# Point mutations in a nanobody designed against MreB

The target is the rod shape-determining protein MreB from Halopseudomonas.

Target sequence, possibly a single domain of the protein: MLKSFFEEKLYVRVGVNQFEIDNLSTGKSTIVTAADPFTTRRLLVGEFSSAESQLRDGIRRAQKPGLFRRSPAVVIHPLDMIEDGLCQVESRLFMELAAGAGAHRFVLWTGSRLSPRQALEKLDQV

Starting nanobody, numbered sequentially along the chain: QVQLQESGGGLVQAGGSLRLSCAASGNSLSTLITGWYRQAPGKEREFVAAINPLDSTPYADSVKGRFTISRDNAKNTVYLQMNSLKPEDTAVYYCASGLGLYWGQGTQVTVSS

Predicted complex (target, then binder):
Amino acid sequence: MLKSFFEEKLYVRVGVNQFEIDNLSTGKSTIVTAADPFTTRRLLVGEFSSAESQLRDGIRRAQKPGLFRRSPAVVIHPLDMIEDGLCQVESRLFMELAAGAGAHRFVLWTGSRLSPRQALEKLDQV
Amino acid sequence: QVQLQESGGGLVQAGGSLRLSCAASGNSLSTLITGWYRQAPGKEREFVAAINPLDSTPYADSVKGRFTISRDNAKNTVYLQMNSLKPEDTAVYYCASGLGLYWGQGTQVTVSS
């Protein structure tokens, strides 16, 4: 109960070779510009290992500093290359990306950009 | 960055009431988890109450029914209304936000018999 209330919550937006990470729990924001590009011509996340490694590092930087960082809850929100929605493979890819980058709980979102309150609401619905 | 300033502490007789205020500057408290903690002399700091952006408000069992946390977004302030105070509520009360990233300096509450 209190554990869930104090769960660290992040809103991750995925762009072309970029992650924007809002820490909904602290109000801080982090931007990751991928030194190892992960976007390919056909896929926003084509180089999965590159994206996963750099998102993991970005989440680490976005989390509250401390000795015992707990795995966060994450809304993951691709912003590019989604014109007709995601296919099943892409949906699974983003969920695997969130999990591999360290989220223990995650929601895939493909709609309009969320306010901090809206992102928290998405995490509360699962 | 968020700076927190507590006020409203003082001396009160058992059975009385106080309202603590936690005013924030910088980031808005409407988007953060903000809460109250207290520490009595010789004891570990303990959780009292918190409020999140969705107005979920957990309380420590020892204060349920007597204390109420609330937020005024226009004033960027979180309140702790403390009713039916007991001598065991005597402590320094701290406001904290952002999962303990931001802390106030504390306000003393003393409840006399």

All structures and binding effects described here are computed, and none is measured experimentally.

(1) The starting nanobody serves as the first template and receives the mutation G100→N in CDR3, where the glycine only grazes target K64. The design ranks higher and becomes the template. N100 is itself still at the margin of K64, but its neighbor L99 gains a backbone hydrogen bond to that lysine, while binder L54 loses its packing against target R117 and E121. The benefit is probably indirect: asparagine is less flexible than glycine and may steady the loop in a shape that allows the new bond.

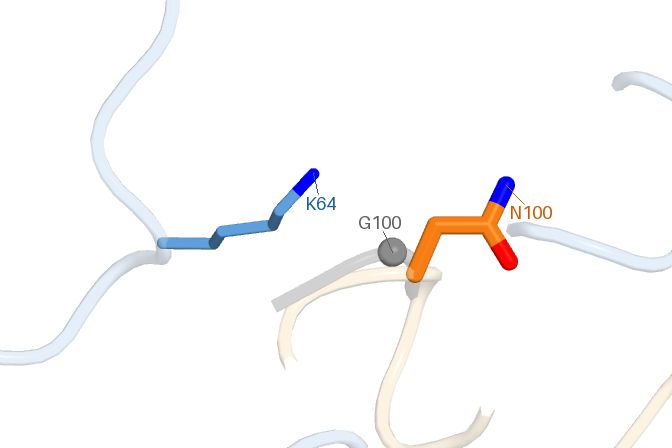
G100→N beside target K64, with the old residue in gray, the new side chain in orange and the target in blue. These views use one predicted model apiece and draw its polar contacts as dashes; the text goes by what most predictions agree on, which may be fewer bonds.

(2) L32→Y replaces a CDR1 leucine that rests against target T26. The calculation strongly disfavors this design, and the template keeps its leucine. Y32 reaches both T26 and G27 of the target, while binder L101 loses contact with target K28. The wider reach evidently brings no net benefit. One possible cost is the tyrosine hydroxyl, since a polar group that is shielded from water needs a hydrogen-bond partner, and none is seen on the target.

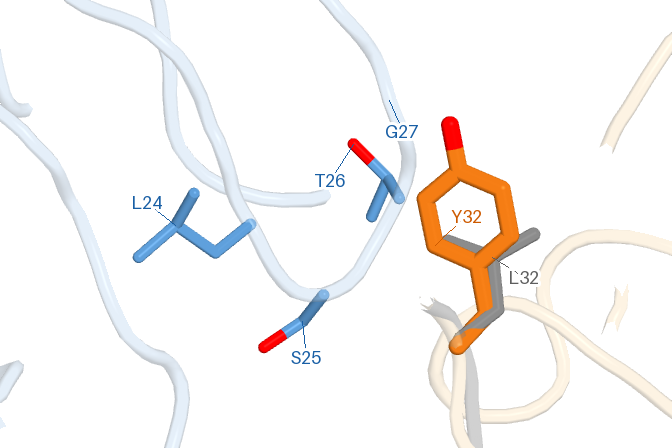
L32→Y with target residues L24, S25, T26 and G27.

(3) In CDR2, N52 lies against the ring of target F5, and N52→L exchanges its amide for a hydrocarbon side chain of similar size. The design ranks far lower than the template. It cannot be placed reliably on the target, so the contacts of L52 are unknown. Although leucine is usually a good partner for phenylalanine, the asparagine may be needed to shape the turn that follows it, a common role for its amide.

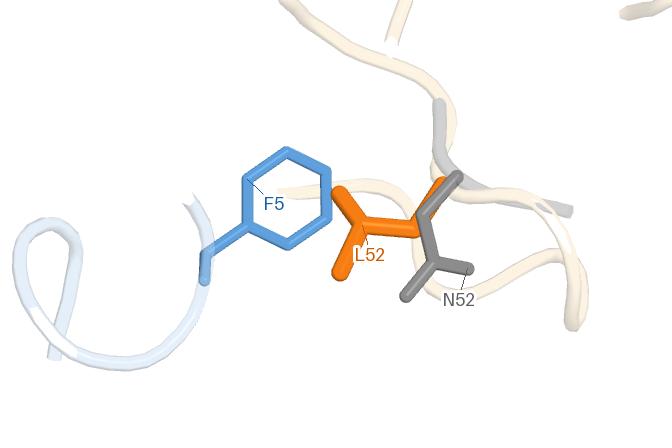
N52→L superimposed on the template's pose, next to target F5.

(4) L54→D puts a negative charge at a CDR2 position where leucine contacts target D124. This mutation is expected to reduce affinity sharply and is not kept. No dependable binding mode emerges for it. Charge repulsion is a plausible cause, because the aspartate would sit beside target D124 and near E121, while also removing the nonpolar surface that leucine presents to this helix.

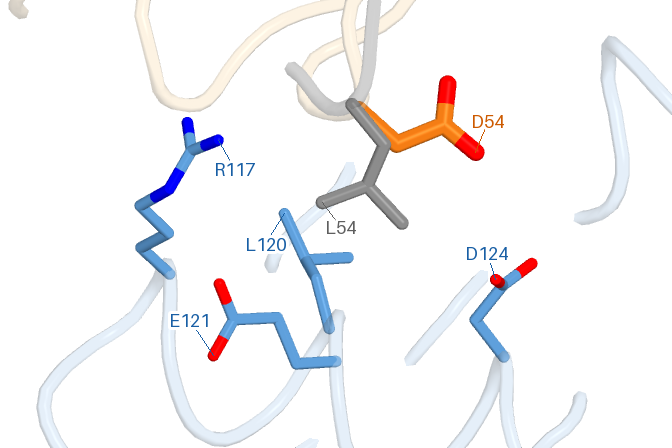
L54→D overlaid on the template's pose, with target R117, L120, E121 and D124.

(5) The CDR1 residue S30 makes only glancing contact with target R117, and S30→N gives it a longer polar side chain. The calculation favors the design, so the template now carries both N30 and N100. N30 forms a backbone hydrogen bond with R117. This added link probably helps secure CDR1 to the target helix, although the asparagine may act by adjusting the local backbone as much as through its own amide.

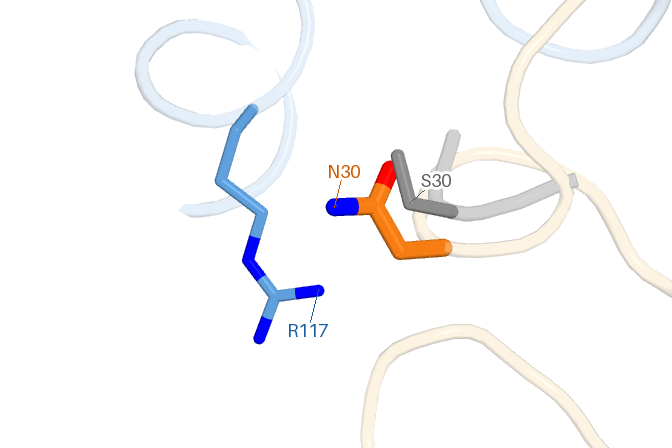
S30→N and target R117.

(6) L32→Y is now applied to the template containing N30, in which the leucine touches target S25 and T26. Once again the design ranks much lower, and L32 stays. The tyrosine spreads across target L24, S25, T26 and G27 without forming a hydrogen bond to any of them. These contacts do not themselves explain the penalty, but they are consistent with a hydroxyl left unsatisfied against the target loop.

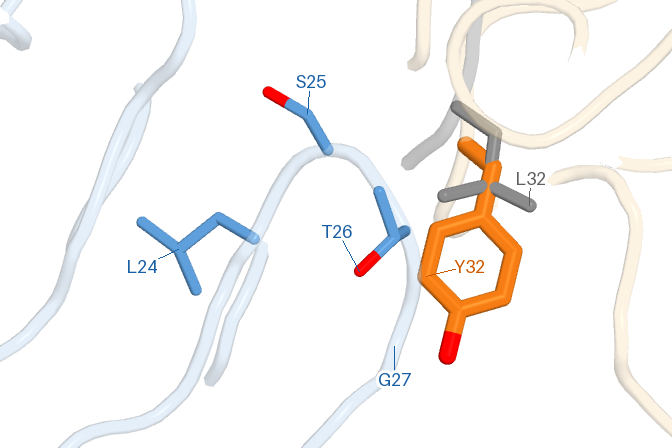
L32→Y alongside the target segment from L24 to G27.

(7) T31→I replaces a CDR1 threonine that sits against target R117 and L120 with a nonpolar residue that is likewise β-branched. Predicted affinity is essentially unchanged, and the template retains T31. The isoleucine contacts target P116 in place of the two earlier partners. It appears to trade one patch of the helix for another of similar value.

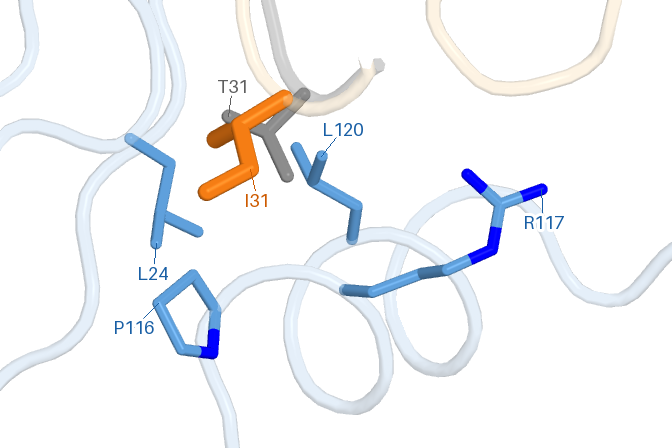
T31→I among target L24, P116, R117 and L120.

(8) In CDR3, L99 nestles against target F6, E8 and S25 and makes a backbone hydrogen bond to K64; the mutation here is L99→H. It is heavily disfavored by the calculation and is dropped. H99 keeps the same packing partners and adds hydrogen bonds to S25 and the backbone of F6, but the bond to K64 disappears. The new bonds probably fail to repay that loss and the cost of burying a polar ring where leucine supplies hydrophobic contact.

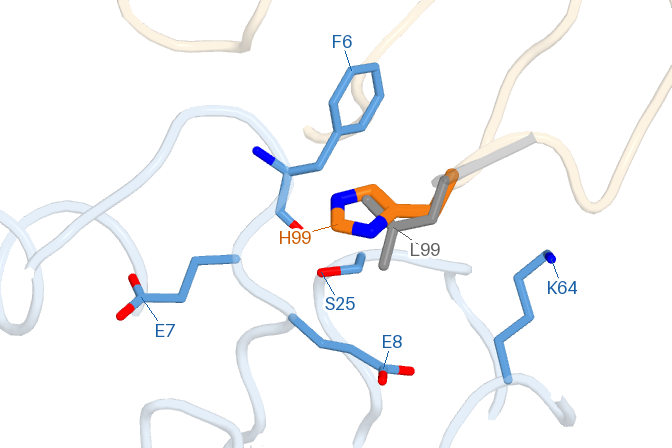
L99→H with target F6, E7, E8, S25 and K64.

(9) Y102→K alters a CDR3 tyrosine that leans on target T26 and hydrogen-bonds to its backbone. A large loss of affinity is predicted, so Y102 remains. The position of the mutant on the target is too uncertain to assign contacts. A flexible, charged lysine presumably cannot stand in for a rigid ring that both provides packing surface and holds a hydrogen-bonding group in place.

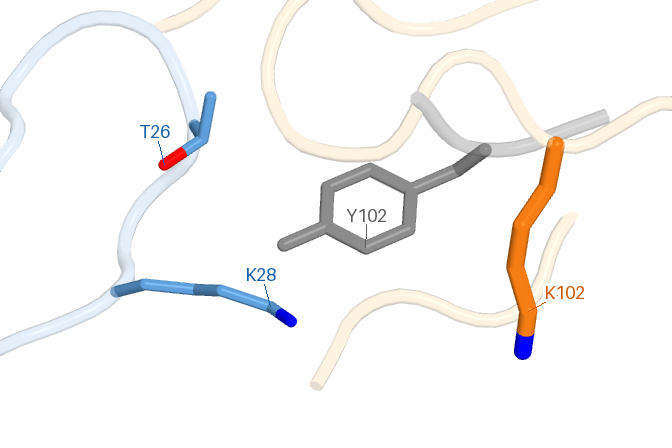
Y102→K placed on the template's pose, near target T26 and K28.

(10) I51→L shifts the branch point of a CDR2 side chain that has little contact with the target, just brushing F5. The design ranks far below the template. L51 is equally peripheral to F5, but in CDR1, N30 loses its backbone hydrogen bond to target R117 and T31 gains contact with P116. This isoleucine typically faces the nanobody core, so a change in its shape may disturb how the neighboring loops are presented.

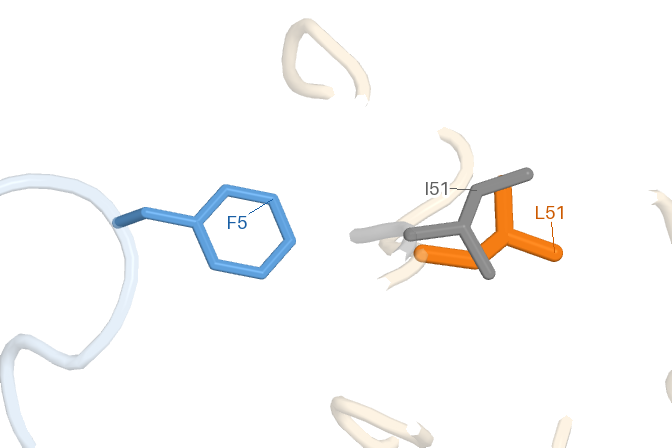
I51→L and target F5.

(11) L32→F introduces an aromatic ring where the binder's leucine meets target S25 and T26. The design ranks about level with the template, which is left as it is. F32 preserves both contacts and extends to G27, while binder T31 gains a hydrogen bond to the backbone of target L24 and contact with P116. Phenylalanine differs from tyrosine only by the hydroxyl, which suggests that the site has room for a ring and that the hydroxyl causes the penalty in designs 2 and 6.

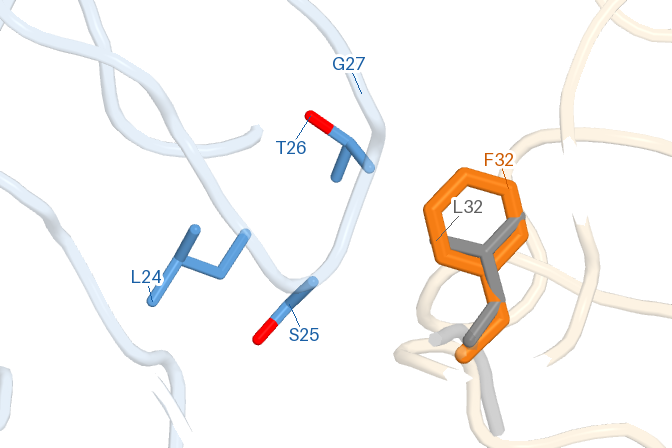
L32→F beside target L24, S25, T26 and G27.

(12) L54→F enlarges the CDR2 leucine, whose packing partner in the template is target D124. The mutation is expected to enhance affinity and joins N30 and N100 in the template. F54 lies across target R117, L120, E121 and D124. Its broad, uncharged ring probably suits this helix face by covering L120 and the aliphatic portions of the charged side chains. That reading also fits the low rank of the small, acidic aspartate in design 4.

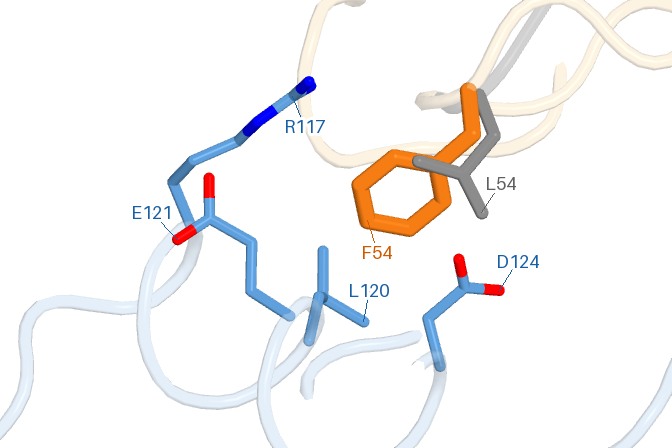
L54→F with target R117, L120, E121 and D124.

(13) With F54 in place, L32→Y is tested again, the leucine still contacting target S25 and T26. The calculation disfavors it by a wide margin, and this time yields no trustworthy arrangement of the complex. The change in CDR2 therefore does not rescue tyrosine. A penalty that persists across different templates most likely arises from the immediate surroundings of binder position 32.

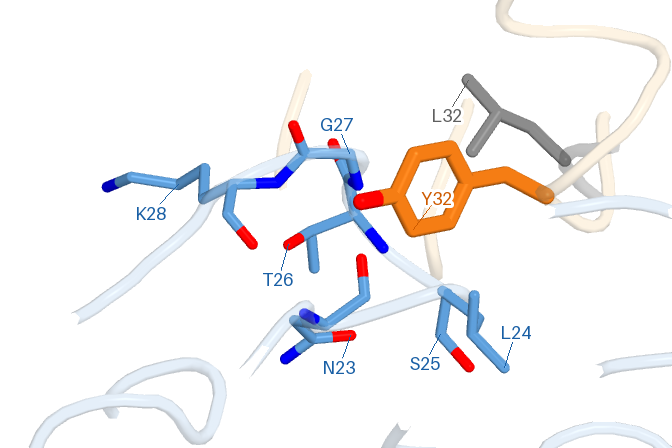
L32→Y superimposed on the template's pose, with target residues N23 through K28.

(14) G98→W adds an indole side chain in CDR3, where the glycine lightly skims target S25 and T26. Affinity is expected to fall substantially, and the glycine is kept. The model does not settle on a reliable binding geometry. Tryptophan may crowd the target loop, or CDR3 may depend on a backbone conformation that glycine adopts more easily than other residues.

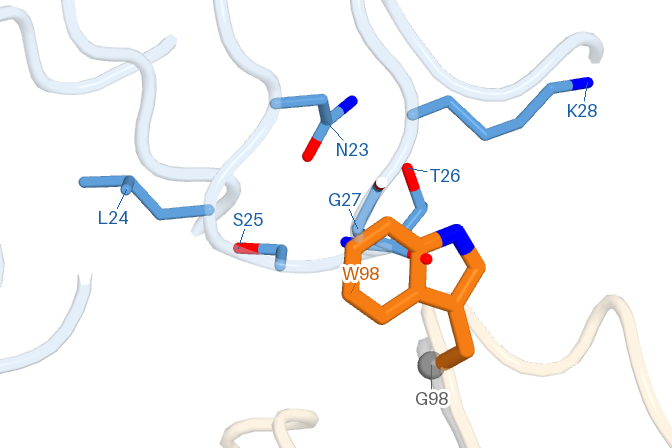
G98→W overlaid on the template's pose, beside target residues N23 through K28.

(15) L32→Q substitutes a polar amide for the CDR1 leucine adjoining target S25 and T26. This design ranks much lower and is set aside. Its placement is uncertain, leaving no new contacts to interpret. Taken with the tyrosine and phenylalanine designs, it suggests that polarity matters more than size here: both nonpolar side chains are accepted, whereas both with a polar tip are penalized.

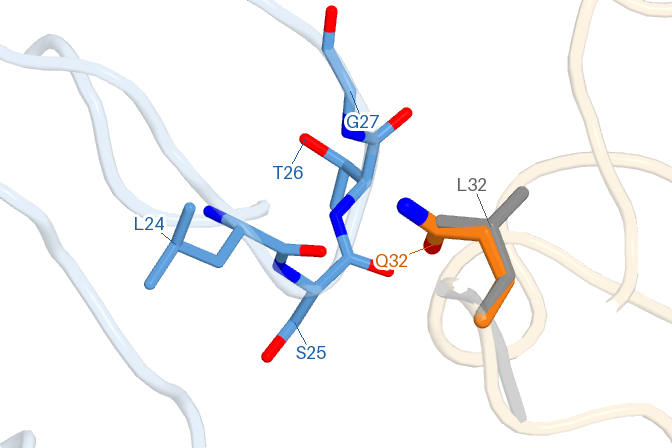
L32→Q placed on the template's pose, with target L24, S25, T26 and G27.

(16) G98→N places a small polar side chain at the CDR3 glycine bordering target S25 and T26. The design is strongly disfavored by the calculation, and the template is unchanged. No well-defined complex is predicted. Because asparagine and tryptophan both fare poorly, the position probably requires either the backbone freedom of glycine or its lack of a side chain. The same substitution is favored at binder position 100, so glycines in one loop need to be judged separately.

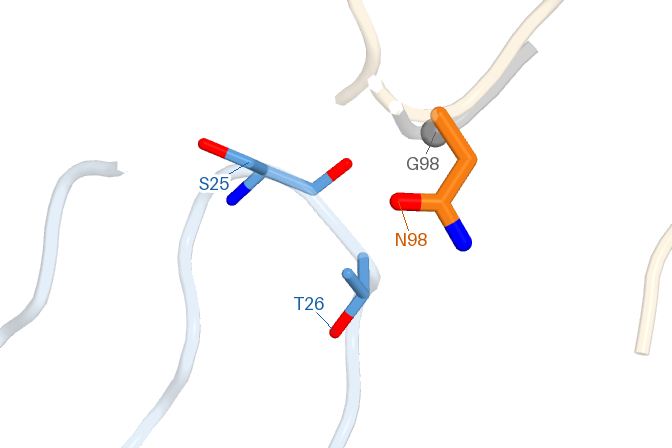
G98→N near target S25 and T26.

The best design overall is design 12, which combines S30→N, L54→F and G100→N. It ranks far higher than the starting nanobody, and its interface is predicted with confidence.

Final sequence: QVQLQESGGGLVQAGGSLRLSCAASGNSLNTLITGWYRQAPGKEREFVAAINPFDSTPYADSVKGRFTISRDNAKNTVYLQMNSLKPEDTAVYYCASGLNLYWGQGTQVTVSS

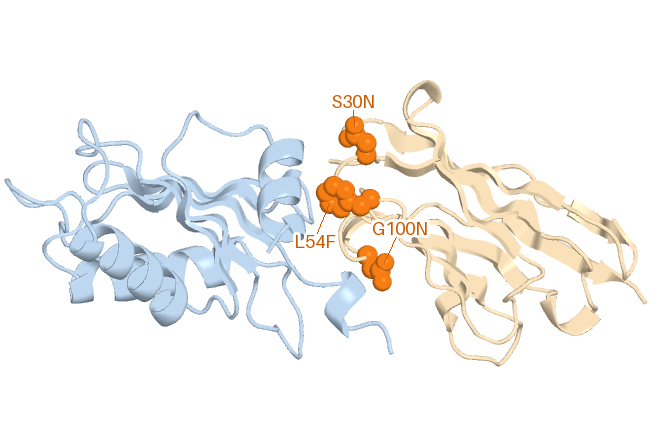
The final complex, with the target in pale blue, the nanobody in pale orange and the side chains from S30→N, L54→F and G100→N as orange spheres.

The predictions favor a binder that engages three parts of this target. The first is the hydrophobic patch of target L2, F5 and F6, covered by binder I33, F47, A50, N52, S56, P58 and L99. Much of this surface is nonpolar, and leucine is preferred to histidine at 99, but asparagine is preferred to leucine at 52. The second is the target helix bearing R117, L120, E121 and D124. Here the predictions favor an uncharged aromatic ring at binder position 54, together with backbone hydrogen bonds from N30 and P53 to R117; position 31 accepts threonine or isoleucine.

The third comprises target S25, T26 and K28, along with nearby K64. Its favored partners are a nonpolar leucine or phenylalanine at binder position 32 and a tyrosine at 102 that hydrogen-bonds to the T26 backbone, with L101 adding packing. Asparagine is favored at 100, where it appears to support the backbone bond between L99 and K64.

The predictions argue against an acidic residue at binder position 54, polar-tipped side chains at 32 and lysine at 102. They also favor leaving G98 and I51 intact, since these residues have little direct contact with the target yet probably position the loops that carry the interface.